# Side-chain changes in a minibinder against an Amycolatopsis S1 motif protein

A tryptophan on a β-strand was the most distinctive residue of the site studied on the target, an S1 motif domain-containing protein from *Amycolatopsis*. It shared the surface with other hydrophobic side chains, several arginines and a few aspartates.

Target sequence: MSGFEVGAVVTGTVSAIPRPGAIGLFVDLEGDRQGFVDVLILPRQVESWPAVGTTTTFEVLARRPEQVRLWPLDPEFRSGPLDNGVSEAEWRARKERYPVGTALTAEVTRAFVSDGSYLVRYEGGWSLLEGDGEPPEVGTRAAYEVVRHLDTTRRTLLRPGT

Starting 75-residue minibinder: MDLYEKFKDNEKLLSILVIVLRDFGPEYKTPDVTLEEFINFVEDNGFAELFSDLSEDEYEEALDDALDYYIQVNF

Folding the sequences together gives this model.
Amino acid sequence: MSGFEVGAVVTGTVSAIPRPGAIGLFVDLEGDRQGFVDVLILPRQVESWPAVGTTTTFEVLARRPEQVRLWPLDPEFRSGPLDNGVSEAEWRARKERYPVGTALTAEVTRAFVSDGSYLVRYEGGWSLLEGDGEPPEVGTRAAYEVVRHLDTTRRTLLRPGT
Amino acid sequence: MDLYEKFKDNEKLLSILVIVLRDFGPEYKTPDVTLEEFINFVEDNGFAELFSDLSEDEYEEALDDALDYYIQVNF
């Protein structure tokens, strides 16, 4: 999965829109990788979707074995702001409280059987972690390392501490 | 899996879930939402009748899958 880490900014070309308004769109990425933008990320009005052949930039949301999940960076191609309801003040406070390279304690609040990802909650925030096997049991409290703060989507990337 | 891959053999259900999730998203901008809260949203907004072809277990499973998907896509 080289070159497509979570939070990377990538350029891609819309390759297909299988059912306008219902599914999302596929993106051709470098190295013959397939990207996907979910319908929930795209504008409700299908007229505002990027057309097949459009080349634009995206942030990598998640990596899957067969495709890369993307959020468009152009605000005209999104259903709303990508800040996930996190205000500028809340975002600044989270980055100040949890500097990159430090640890935080968080509790697993949700686990997703489909891909092994899981959600953790900590004071002043939450983070979705990629799975690398069976997710921790809901309720587990553990230490996590702060890997990066993604300013565009106001997401904080964590990895399990050891 | 995206919602399409999960429900591609049931276009009616897929369309219903997209409608529900698009109306749900503006109301719930935090991943703290529970399945019970999502089911309450579905029922309080008159969407439950759209799922009348499903058994109660199928209905709850579909909504649980849809909520999981919503969270994975938006957060």

All structures and rankings were computed, with a structure prediction model judging each interface, and none was measured. Each variant was made from the best design so far, termed the reference, and compared with it. Mutations always refer to the binder.

## F75Y

The binder's terminal F75 rested against target W126. With tyrosine there, the variant ranked about level with the reference. Y75 kept that contact, reached target L119 and hydrogen-bonded to the backbone of target N84, but these additions brought no predicted benefit.

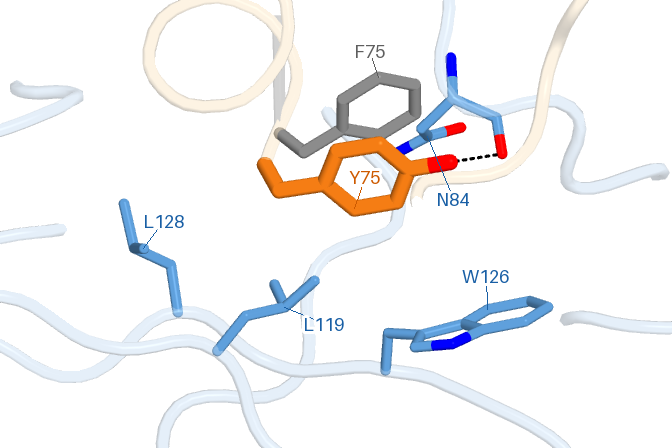
F75Y, with the old side chain in gray, the new one in orange, and target N84, L119 and W126 in blue. Here and below, any dashes link polar atoms that lie close in one sampled model; the discussion ignores those that don't recur across predictions.

## D2E+D32S

In the binder's loops, D2 grazed target F36, Q67 and R69, while D32 formed a salt bridge with target R121. The ranking hardly moved. E2 remained marginal and S32 lost the bridge, suggesting that this ion pair contributed little.

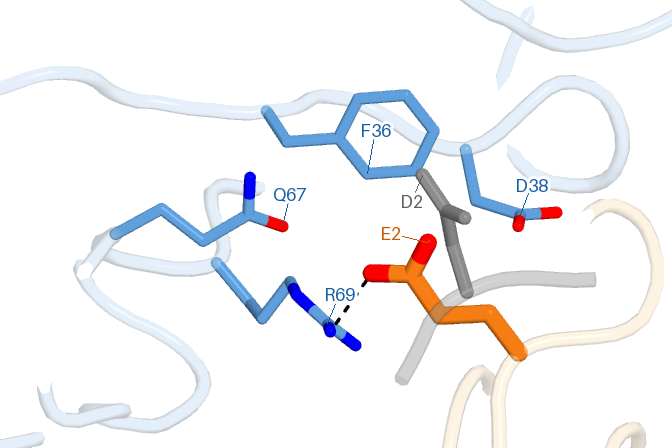
D2E beside target F36, Q67 and R69.

## Q72F+F75D

Q72, in helix 5, lay against target F112 and hydrogen-bonded to target D115 and S117, while F75 met target W126. This variant ranked far lower, and the model could not place it reliably. Crowding at position 72 or a charge beside the tryptophan may have been responsible.

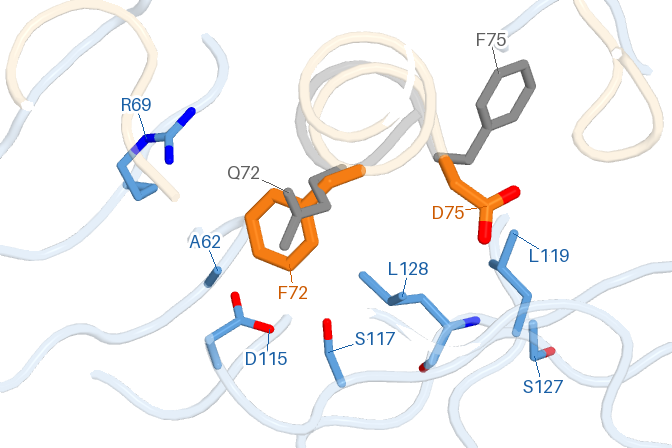
Q72F+F75D with target D115, S117, L119 and L128.

## L67N+N74Q

Within helix 5, L67 leaned on target R110 and N74 skimmed target L40 and N84. Replacing both left the rank essentially unchanged. N67 only brushed R110 and Q74 only brushed N84, so the leucine's packing appeared dispensable.

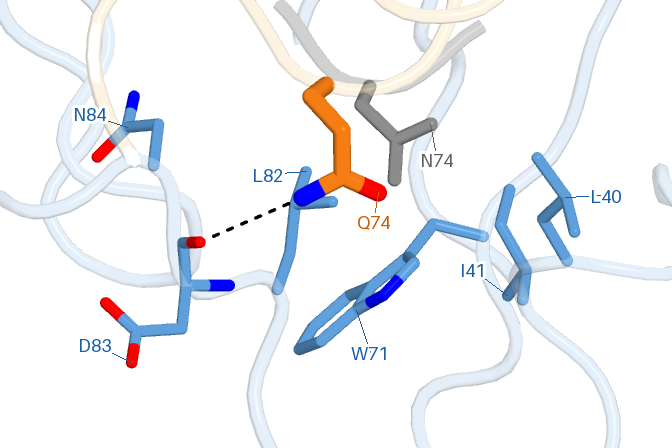
N74Q near target L40, D83 and N84.

## D64E+Q72M

D64, in helix 5, had no stable partner, whereas Q72 engaged target F112, D115 and S117. The variant ranked alongside the reference. E64 remained unengaged, and M72 kept the F112 contact without the hydrogen bonds, implying that they were not essential.

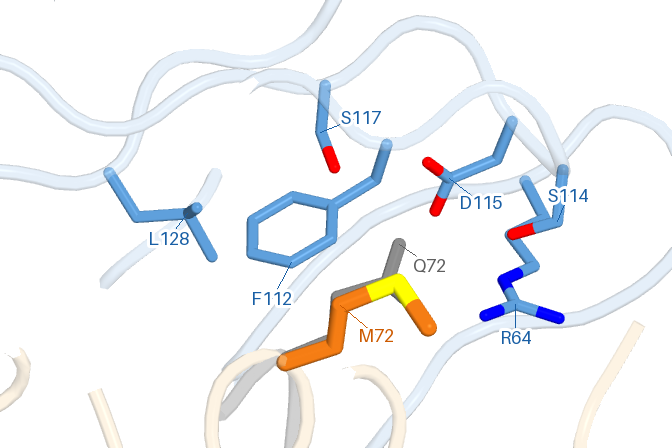
Q72M among target F112, D115 and S117.

## I71V

I71 of helix 5 sat against target R110 and F112. Shortening it to valine made no appreciable difference to the rank. Both contacts survived, probably because the smaller branched side chain covered much the same surface.

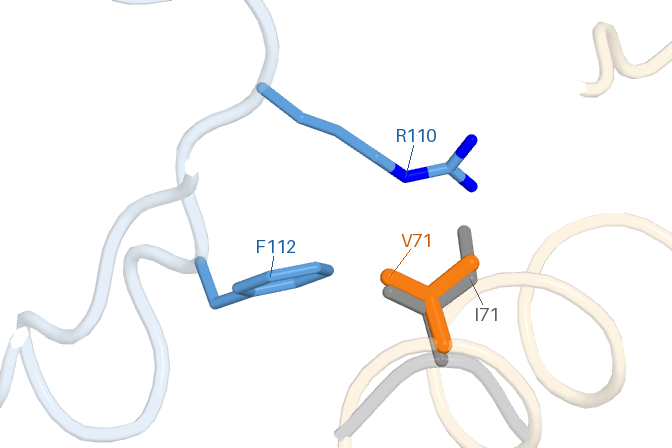
I71V beside target R110 and F112.

## M1R+R22D

The terminal M1 made no lasting contact. R22, in helix 2, hydrogen-bonded to the backbone of target V39, L42 and P43 and lay against target R44. The double mutation ranked lower. R1 scarcely reached target S114, and D22 exchanged the backbone bonds for a salt bridge with R44. That exchange was the likelier cause, since aspartate cannot donate hydrogen bonds to carbonyls as arginine does.

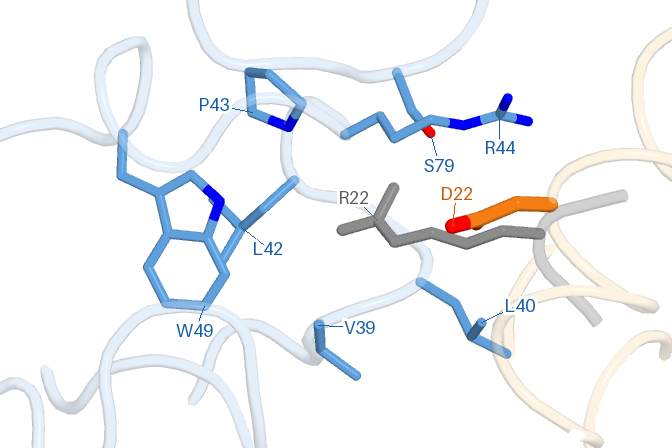
R22D with target V39, L42, P43 and R44.

## L21R+F75D

L21 of helix 2 contacted target L40, and F75 contacted target W126. The charged replacements ranked far lower and gave no dependable binding geometry. Burying charge against hydrophobic residues is costly, and F75D had now appeared in two large declines, although neither isolated its effect.

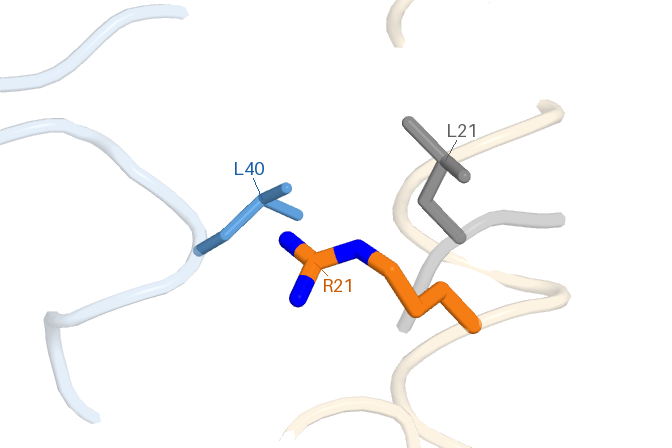
L21R beside target L40, with the variant superimposed on the reference pose.

## L21F+L67E

The binder's L21 and L67 touched target L40 and R110, respectively. This pair ranked lower than the reference. F21 still met L40 and E67 gained a salt bridge with R110, but binder R22 lost its packing against target V39. The larger ring may have disturbed its neighbour, though E67 could not be excluded as the cause.

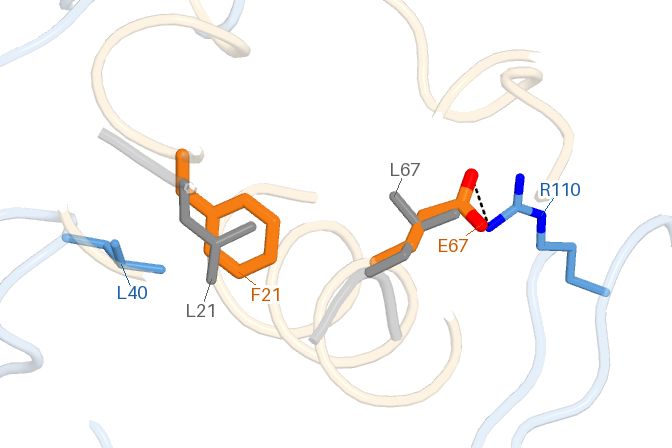
L21F+L67E with target L40 and R110.

## L14Q+Q72K

L14, in helix 2, made only glancing contact with target R19 and I23, while Q72 met target F112, D115 and S117. The variant ranked higher and replaced the starting design as the reference. Q14 hydrogen-bonded to R19, and K72 formed a salt bridge with D115 while retaining F112, despite the nearby positive charge of target R64. Either new polar interaction could have accounted for the gain.

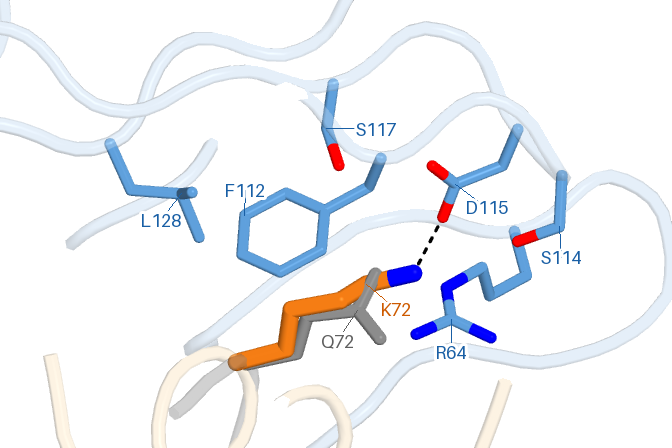
Q72K among target R64, F112 and D115.

## S15D

S15 of helix 2 was hydrogen-bonded to target R19. Aspartate ranked higher and was carried forward. The hydrogen bond became a salt bridge, and with no other mutation present, charge complementarity to R19 was the most plausible explanation.

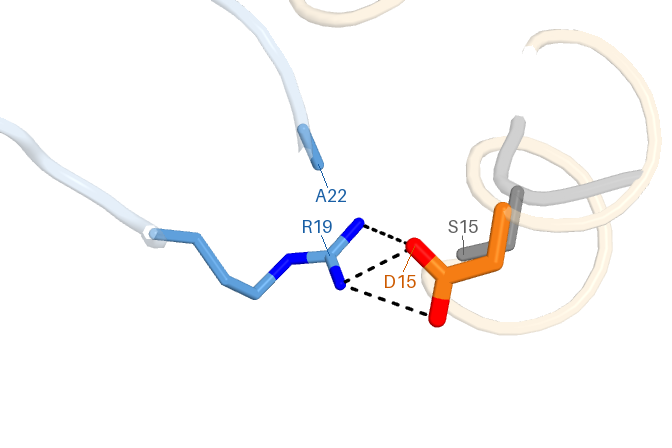
S15D beside target R19 and A22.

## D15W+K72Y

The binder's D15 and K72 formed salt bridges with target R19 and D115, respectively. Aromatic residues at both positions ranked lower. W15 spread over target R19, G21 and A22, and Y72 hydrogen-bonded to D115, while the binder's last two residues lost backbone hydrogen bonds to target R155. The added packing apparently failed to compensate for the lost polar interactions.

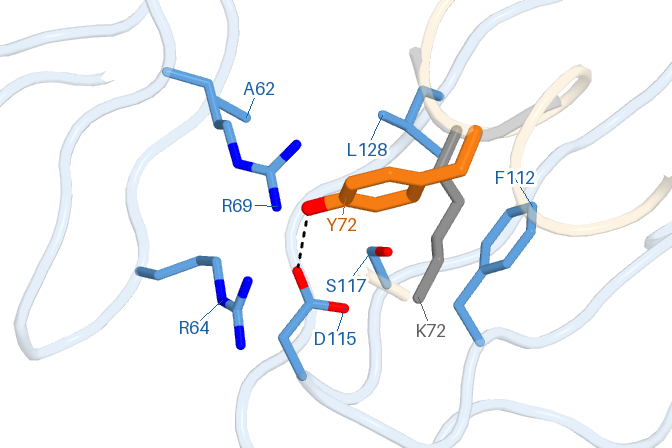
K72Y with target F112, D115 and S117.

## R22N+D68E

R22 held the backbone of target V39, L42 and P43, while D68 of helix 5 paired with target R110 and touched target F112. A lower rank followed these mutations. N22 retained only its contacts with target R44. E68 lost the salt bridge, hydrogen-bonded to target S114 and approached the like-charged target D115. Side-chain length plausibly mattered at both positions, but their effects were not separated.

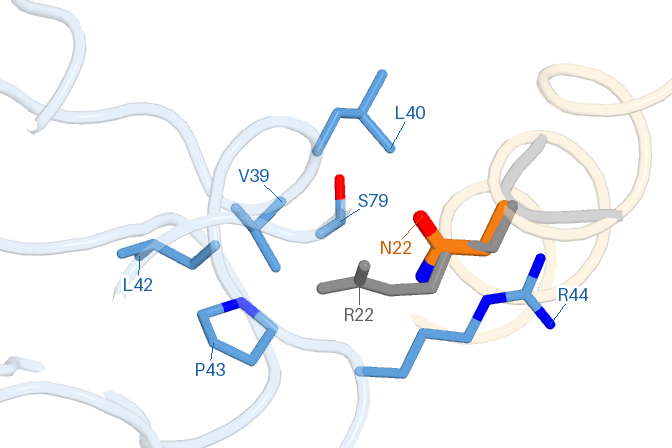
R22N with target V39, L42, P43 and R44.

## P26K

P26, in helix 2, had no persistent contact with the target. The lysine variant ranked about the same and was set aside. K26 came near the positive charge of target R44, and binder R22 lost its backbone hydrogen bond to that residue, at no evident net cost.

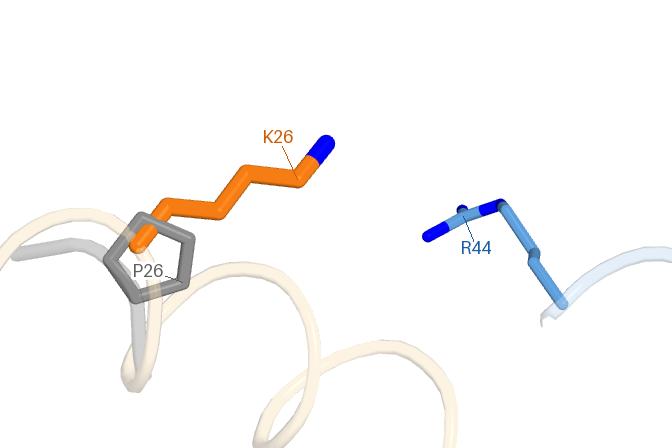
P26K near target R44.

## E11D+V73Q

E11 of helix 2 formed a salt bridge with target R19, and V73 of helix 5 nestled against target D38 and I41. Together the mutations ranked lower. D11 preserved its bridge, whereas Q73 lost I41 and the binder's tail lost its hydrogen bonds to target R155. This pointed to a poor fit for the longer, polar glutamine, without ruling out an effect of D11.

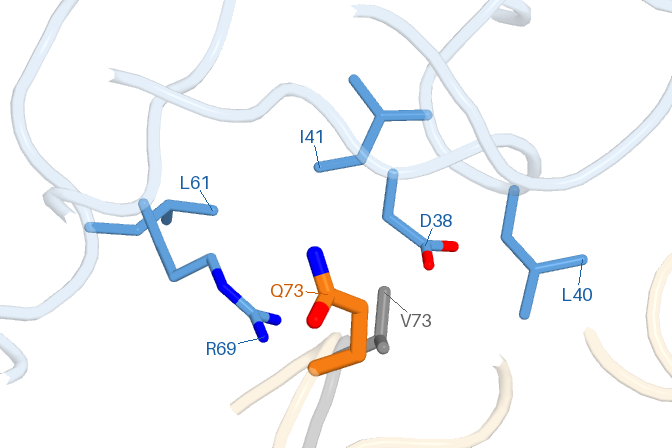
V73Q beside target D38, L40 and I41.

## Y4W+Y69H

Y4, in helix 1, touched target I23. Y69, in helix 5, hydrogen-bonded to target D38 and lay against target L40. Ranking higher, this variant became the reference. W4 hydrogen-bonded to D38 and the I23 backbone and extended its packing to target V39, while H69 kept the bond to D38 but released L40. The broader indole contact may have driven the gain, although it was not tested alone. The rise came despite loss of the salt bridge between binder D23 and target R44 and of the tail's bonds to target R155.

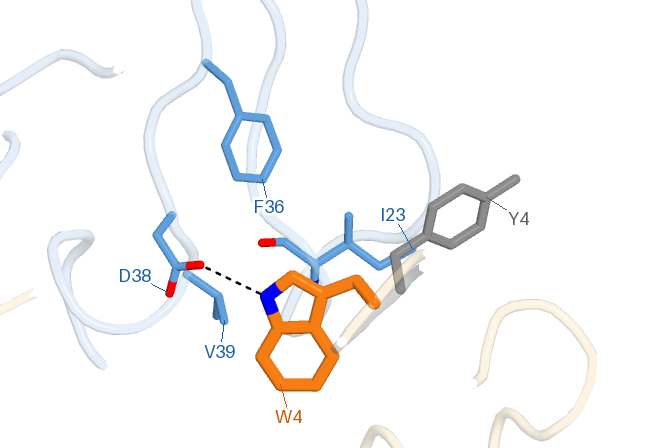
Y4W among target I23, F36, D38 and V39.

## P26K+Y70W

P26 still lacked a partner, and Y70 of helix 5 only just reached target D83. The combination ranked higher, and both mutations were retained. W70 settled against D83, while K26 again lay near target R44. Because P26K alone had been neutral in an earlier reference, the tryptophan's larger surface probably supplied the benefit.

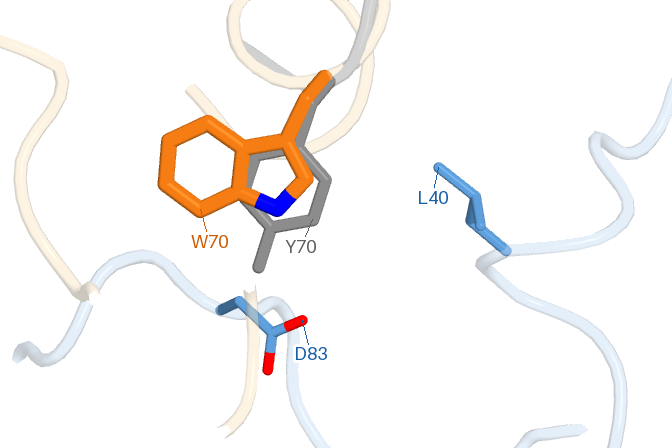
Y70W beside target L40 and D83.

## The resulting design and its interface

The best design carried Y4W+L14Q+S15D+P26K+Y69H+Y70W+Q72K. It ranked far higher than the start, and its interface was predicted with confidence.

Final sequence: MDLWEKFKDNEKLQDILVIVLRDFGKEYKTPDVTLEEFINFVEDNGFAELFSDLSEDEYEEALDDALDHWIKVNF

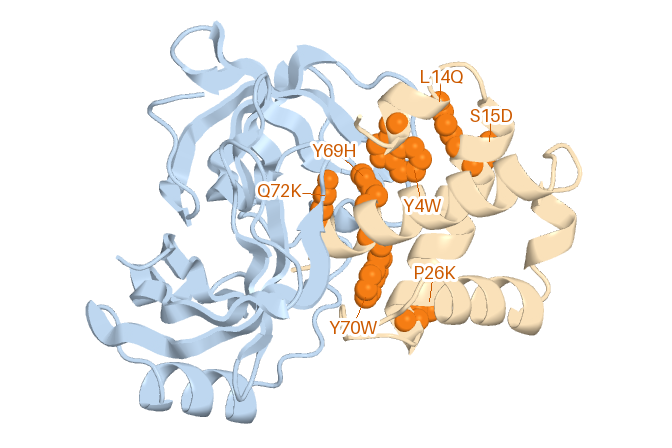
The final complex, with the target in pale blue, the binder in pale orange and the side chains that differ from the start as orange spheres.

Helices 2 and 5 carried most of the modelled interface. On helix 2, the predictions favored acidic or polar residues at positions 11, 14 and 15 around target R19, with the clearest evidence for D15. They also favored keeping aliphatic V18 and L21 against target V39 and L40, and an arginine at position 22 to reach the target backbone.

On helix 5, the preferred design paired D68 with target R110 and K72 with target D115. It placed a hydrogen-bonding ring at position 69 beside target D38, and branched hydrophobic residues at 71 and 73 against target F112 and I41. Tryptophans at position 70 and at position 4 of helix 1 each accompanied a gain.

The predictions disfavored variants that shortened R22, charged the hydrophobic positions 21 and 75, put an aromatic ring at 72 or made 73 polar, although all of this evidence came from paired mutations. A new salt bridge was not sufficient in itself: bridges accompanied better predicted binding where the existing packing and backbone hydrogen bonds were preserved.